# Fitting a nanobody to a Blastopirellula protein

The target is a Blastopirellula protein annotated as containing a D-isomer specific 2-hydroxyacid dehydrogenase catalytic domain. The sequence used here may represent just one domain of it.

Target sequence: MKIVYFTRDLLFPSKAQHAARMGGVTLQLVGSPQQCADAVDDDTHRVVVDLGSTSEPLADLAAALLAKKPELDLIAYGPHVQTDRLADAKSAGFRTMSNGQVHSGMNVVFGE

The site spans two helices, one carrying A59, D60, A62, A63, L66 and A67, the other D88, K90, S91 and A92. Each leads into a loop and a strand, which add P70 to L74 and G93 to R95.

The binder is a nanobody with three variable loops, CDR1 to CDR3. Its residues are numbered sequentially, without an antibody numbering scheme.

Starting nanobody: EVQLVESGGGLVQAGGSLRLSCVASGITVGDGVLAWYRQPPGNERDWVATIIKSITIYADSVKGRFTVSRDNAKNTLYLQMNSLEPEDTATYYCWDKFNRIWGQGTLVTVSS

All structures and binding effects here are computed, and none has been tested by experiment. Each mutant is made from the best design so far, called the reference, and is compared with it.

## CDR2 and the target helices

What does K53Q do? In the starting nanobody, K53 lies against target A59 and S91, hydrogen bonds to S91 and forms a salt bridge with D88. The mutation is predicted to improve binding, and it enters the reference. Glutamine keeps only the hydrogen bond to S91. The salt bridge appears dispensable, perhaps because it does not repay the cost of drawing a charged lysine out of water.

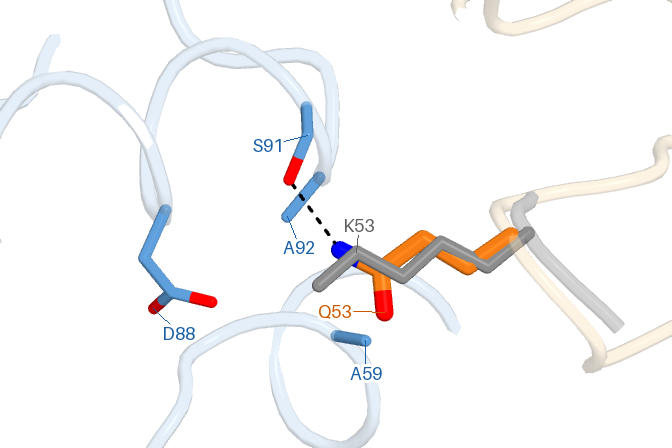
K53Q beside target A59, D88, S91 and A92, with the old side chain in gray, the new one in orange and target residues in blue. Here and below, any dashes link polar atoms that lie close in one sampled model; some don't hold up in repeat predictions, and the text doesn't count them.

How does I57W fare, given that the binder's I57 rests on target A63, L66 and A67? It is predicted to be very harmful. The mutant cannot be placed reliably on the target, so there are no new contacts to read, but tryptophan may be too bulky for this stretch of helix.

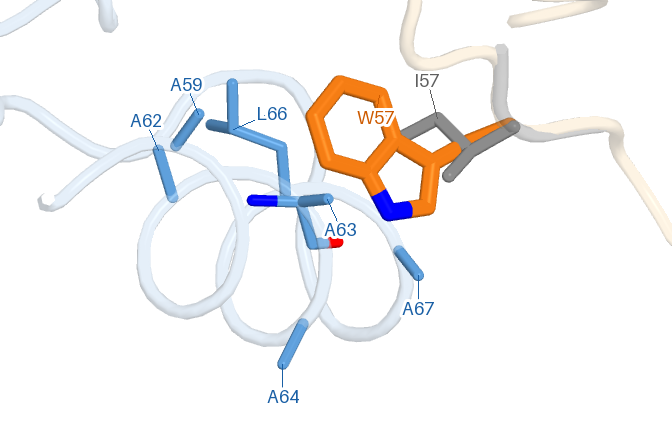
I57W laid onto the reference pose, with target A59, A62, A63, A64, L66 and A67.

What about I57M, at the same contact with target A63, L66 and A67? Methionine is predicted to impair binding severely, and no dependable complex emerges. It is hydrophobic too, but its flexible chain may be a poor substitute for isoleucine's compact branch.

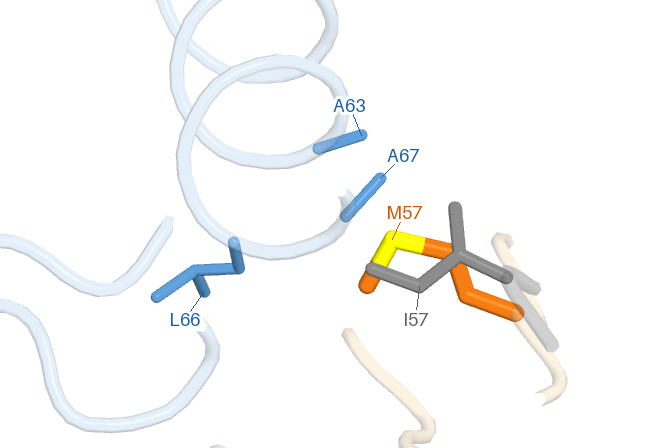
I57M with target A63, L66 and A67.

What happens when Q53S replaces the glutamine that hydrogen bonds to target S91? The prediction is that binding is strongly impaired, with the nanobody's placement left uncertain. Serine can also form hydrogen bonds, but it may be too short to make this one.

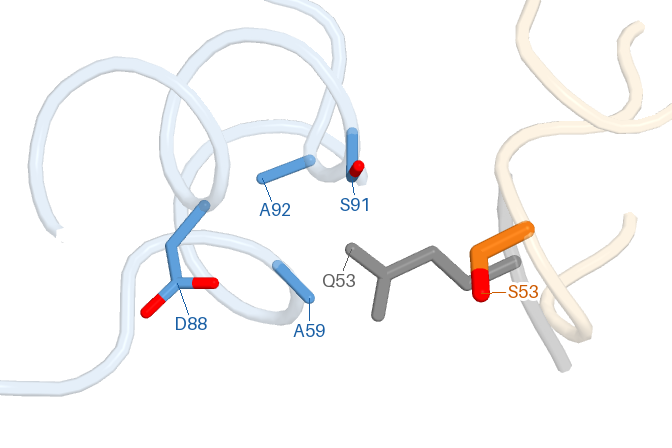
Q53S with target A59, D88, S91 and A92.

How does the interface respond to I52E? In the reference, I52 reaches across both target helices, touching A62, A63, L66 and A92. Glutamate is predicted to be very harmful. No convincing bound arrangement is found, plausibly because these nonpolar side chains offer nothing to compensate a buried negative charge.

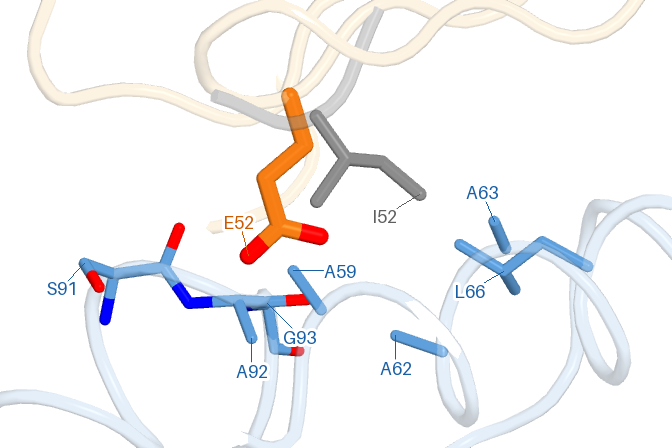
I52E laid onto the reference pose, with target A59, A62, A63, L66, S91, A92 and G93.

What does I57A do to the binder's contact with target A63, L66 and A67? It is predicted to impair binding greatly, and the model settles on no clear complex. A lone methyl group probably leaves too much of the hydrophobic patch uncovered.

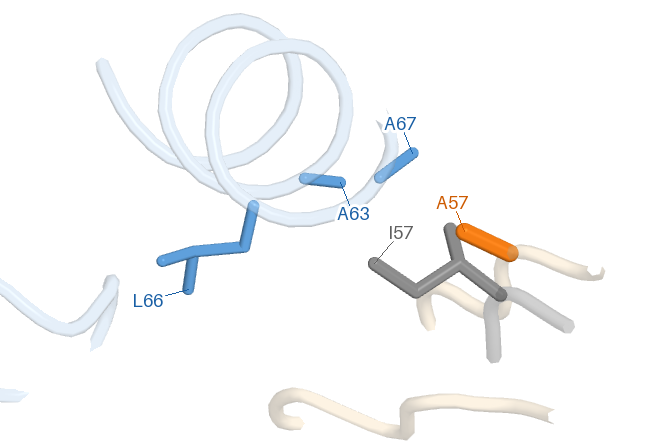
I57A with target A63, L66 and A67.

And I57L, which swaps the isoleucine on target A63, L66 and A67 for its isomer? This is also predicted to be very harmful. Leucine reaches the same residues, and binder V33 even gains a contact with target L66, so the contacts do not explain the loss. Isoleucine's branch close to the backbone may matter for the local shape.

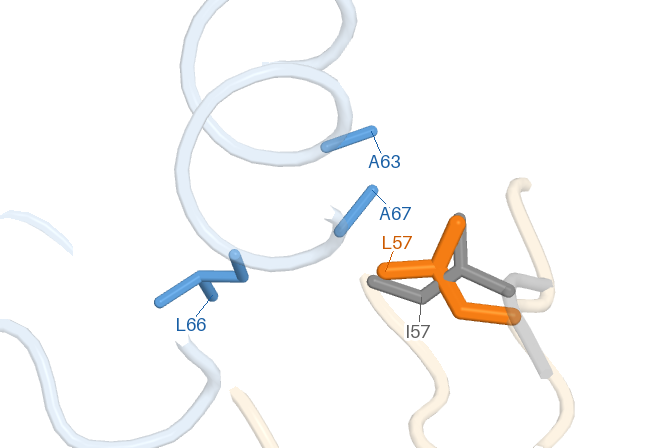
I57L with target A63, L66 and A67.

What comes of I57F, which offers target A63, L66 and A67 an aromatic ring in place of isoleucine? Binding is predicted to be badly impaired, and the mutant has no trustworthy position on the target. Phenylalanine is amply hydrophobic, which again suggests that shape is the limit here.

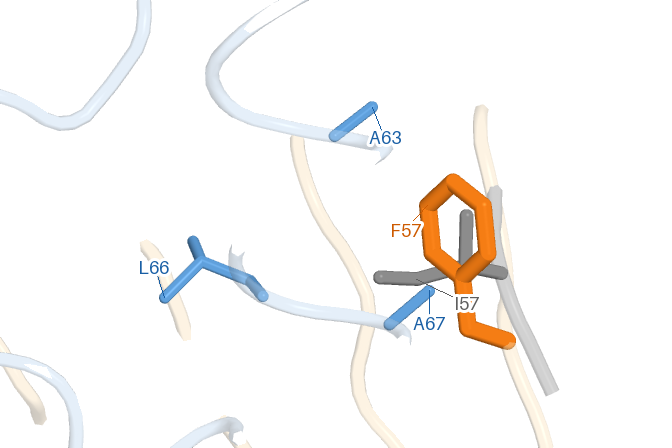
I57F with target A63, L66 and A67.

## Around the rim of the interface

What is the effect of T50I, at a CDR2 threonine with no lasting target contact? It is predicted to be harmless but brings no clear gain, so the reference keeps T50.

The new isoleucine meets target L66 and P70. Elsewhere, binder G32 gains a backbone hydrogen bond with target S91, V33 reaches target L66, and W47 reaches target A67. Binder R100 also moves clear of the like-charged target R95. However, V33 loses target G93 and I57 loses target L66, so the gains and losses may simply cancel.

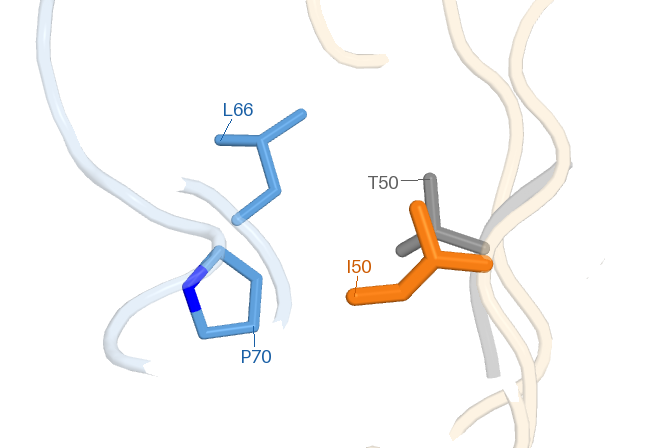
T50I with target L66 and P70.

What do G30K in CDR1 and W95R in CDR3 do together, when neither original residue steadily touches the target? The pair is predicted to improve binding greatly, and both join K53Q in the reference.

Neither new side chain makes a steady contact either. Instead, binder K97 gains target G93, binder F98 gains target F94 and R95, and binder R100 no longer sits near the positive charge of that target arginine. This suggests an indirect effect on how CDR3 lies, though the credit cannot be assigned to either mutation alone.

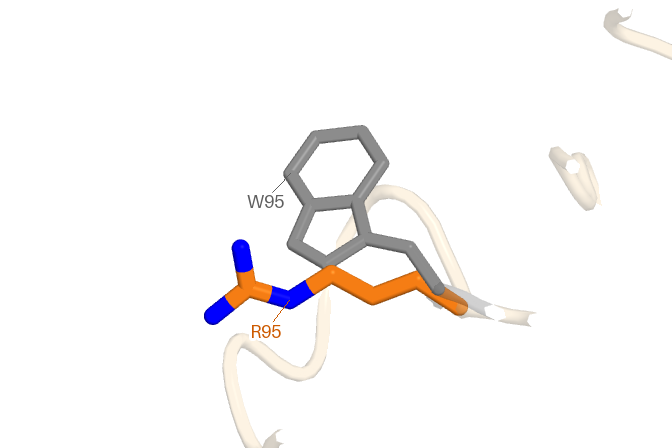
The binder's W95R mutation, with no target residue close enough to be drawn.

## CDR1 and CDR2 on the alanine-rich surface

How does I55L fare, where the binder's I55 covers target A59, D60 and A63? It is predicted to be very harmful. Leucine keeps A59 and D60 but loses A63, and binder K97 loses target G93. Moving the side chain's branch seems to loosen the fit against the helix.

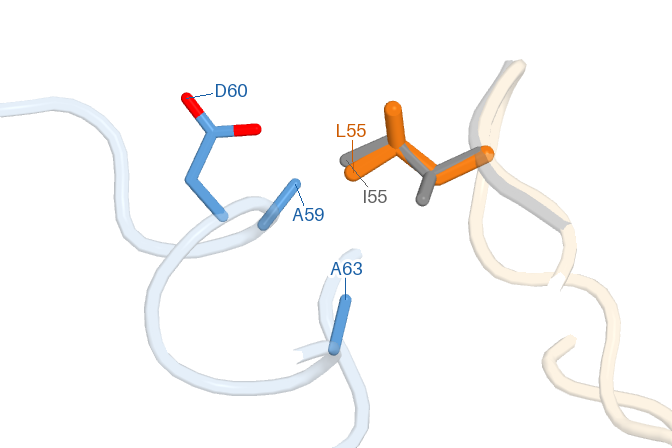
I55L with target A59, D60 and A63.

What follows from V33M, at the CDR1 valine that sits against target A92 and G93? The mutation is predicted to impair binding sharply, leaving no well-defined complex. Such small target residues let the binder come close, and there may be no room for a longer side chain.

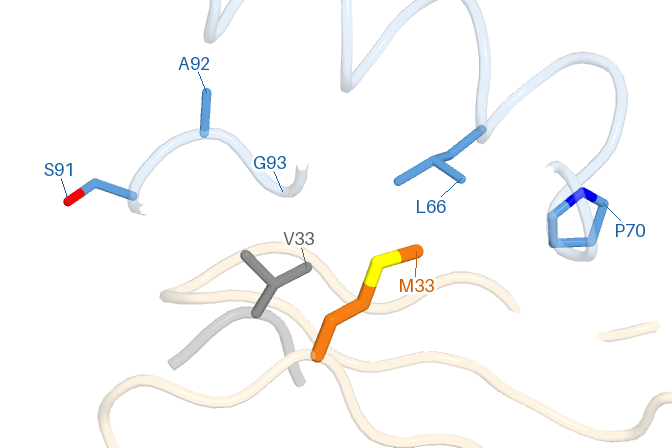
V33M with target L66, P70, S91, A92 and G93.

What does I57L do in the updated reference, where I57 still touches target A63, L66 and A67? Once more it is predicted to be very harmful. Leucine holds those contacts, but binder V33 loses target A92, while I52 and Q53 both lose target A59. A small change of shape may shift how the neighboring residues sit.

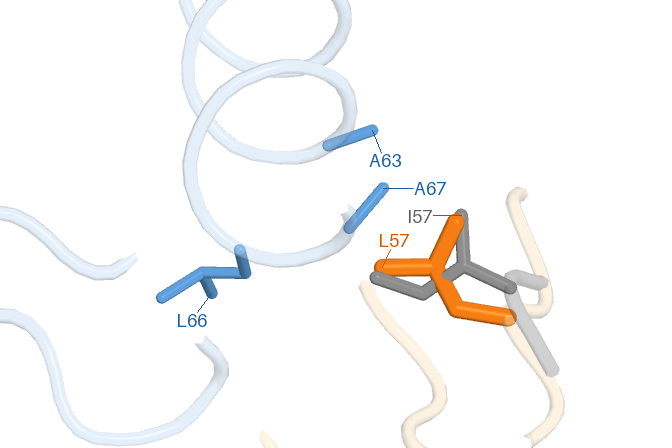
I57L in the updated reference, with target A63, L66 and A67.

## CDR3 and CDR2 across the site

What happens with I55L and F98L combined? Binder I55 contacts target A59, D60 and A63, while F98 lies along target G93, F94 and R95. The pair is predicted to impair binding severely, and the bound geometry is unresolved. Since I55L alone already does comparable damage, this says little about F98L.

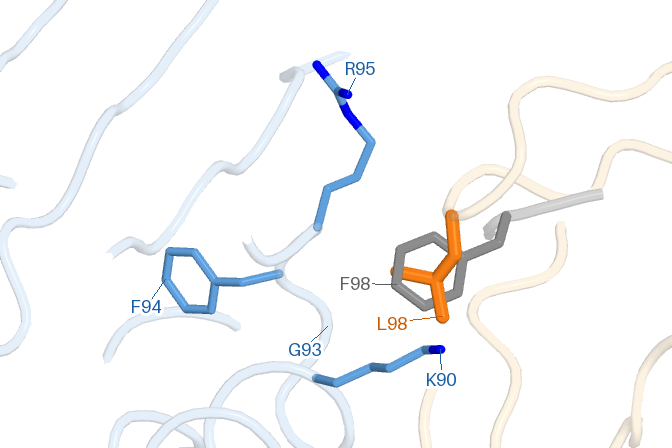
F98L with target K90, G93, F94 and R95.

How does K97T play out? The binder's K97 leans on target L66, L74 and G93 and hydrogen bonds to the backbone of L72. Threonine is predicted to be very harmful, with no reliable placement of the nanobody. It is probably too short to cross the leucines and reach that backbone.

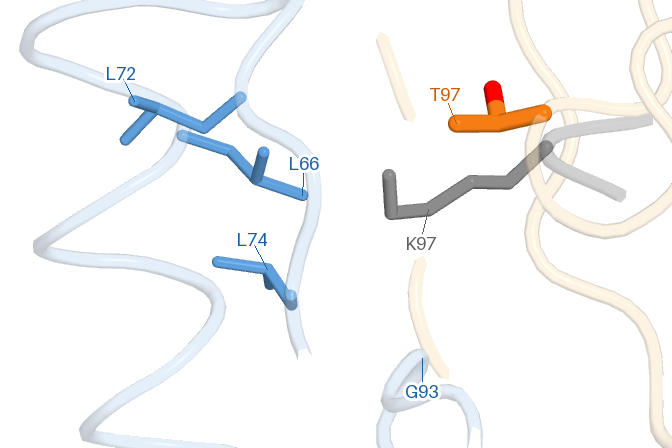
K97T with target L66, L72, L74 and G93.

What about I57Q together with R100H? Binder I57 sits on target A63, L66 and A67, whereas R100 has no steady partner in this reference. Binding is predicted to be greatly impaired, and no credible complex forms in the model. A polar amide on the hydrophobic patch is a likely cause, given the other results at position 57, but the two mutations are not separated.

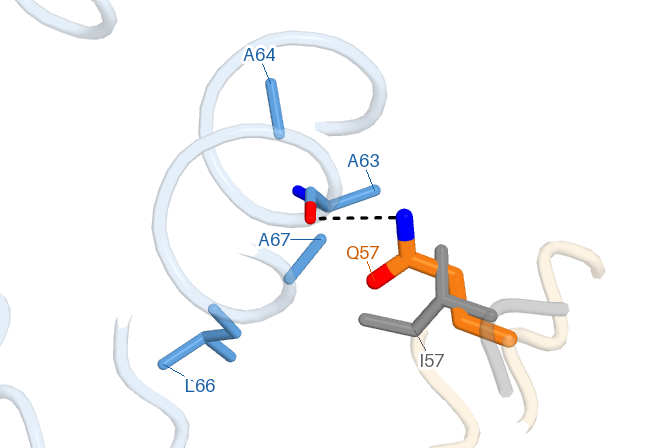
I57Q with target A63, A64, L66 and A67.

What do I52Q and F98N do as a pair? Binder I52 touches target A59, A62, A63 and A92, and F98 touches target G93, F94 and R95. The combination is predicted to be very harmful, and its binding mode is uncertain. Both mutations trade a hydrophobic side chain for an amide, so either or both could be responsible.

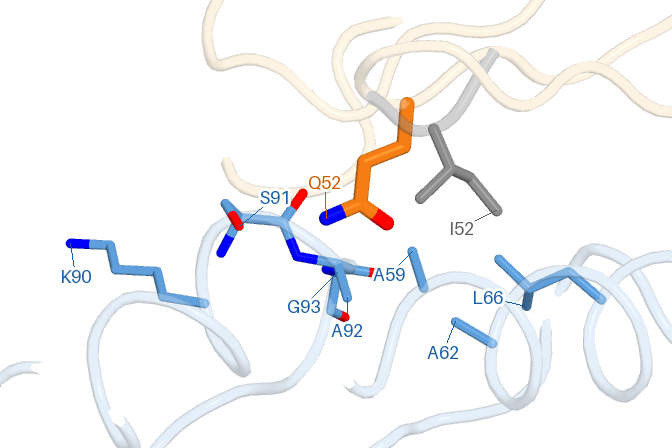
I52Q laid onto the reference pose, with target A59, A62, L66, K90, S91, A92 and G93.

What is the effect of K97R, at the lysine that contacts target L66, L74 and G93 and hydrogen bonds to the L72 backbone? It is predicted to be helpful, and the mutant becomes the reference. Arginine retains all of those interactions and adds a hydrogen bond to the backbone of target G93. Its broad guanidinium group probably lets it bridge the two target loops.

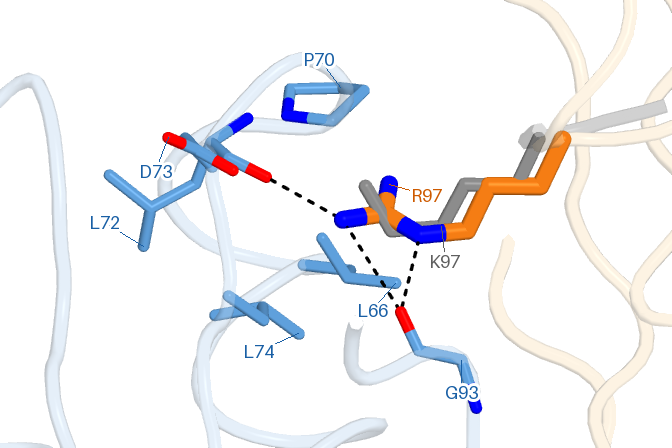
K97R with target L66, P70, L72, D73, L74 and G93.

## The whole interface

The best design carries G30K, K53Q, W95R and K97R. It is predicted to bind far better than the starting nanobody, and its interface is modeled with confidence.

Final nanobody: EVQLVESGGGLVQAGGSLRLSCVASGITVKDGVLAWYRQPPGNERDWVATIIQSITIYADSVKGRFTVSRDNAKNTLYLQMNSLEPEDTATYYCRDRFNRIWGQGTLVTVSS

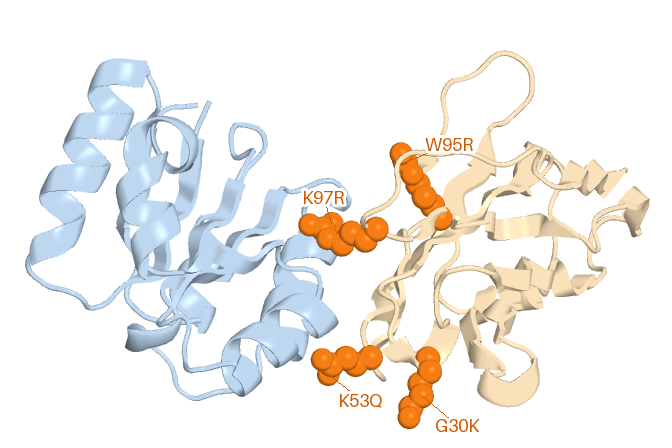
The final complex, with the target in pale blue, the binder in pale orange and the side chains that differ from the start as orange spheres.

The predictions favor compact hydrophobic side chains, branched near the backbone, against this target's alanine-rich surface. Binder I52, I55 and I57 cover the helix from A59 to A67, while V33 meets target A92 and G93. The evidence is strongest at position 57, where larger, smaller and even isomeric replacements are all predicted to be very harmful.

Around that core, the models prefer side chains long enough to place a hydrogen bond: glutamine at binder position 53 for target S91, and arginine at 97 for the backbones of target L72 and G93. They also favor K30 and R95 together on the binder, although neither steadily touches the target. Binder F98 lies along target G93 to R95, and framework residues Y37 and W47 meet target E71 and P70 respectively, but no mutant isolates their contributions.

The changes to avoid, by these predictions, are charged or polar groups in the hydrophobic core, leucine for isoleucine at 55 or 57, a long side chain such as methionine at 33, and short ones at 53 or 97.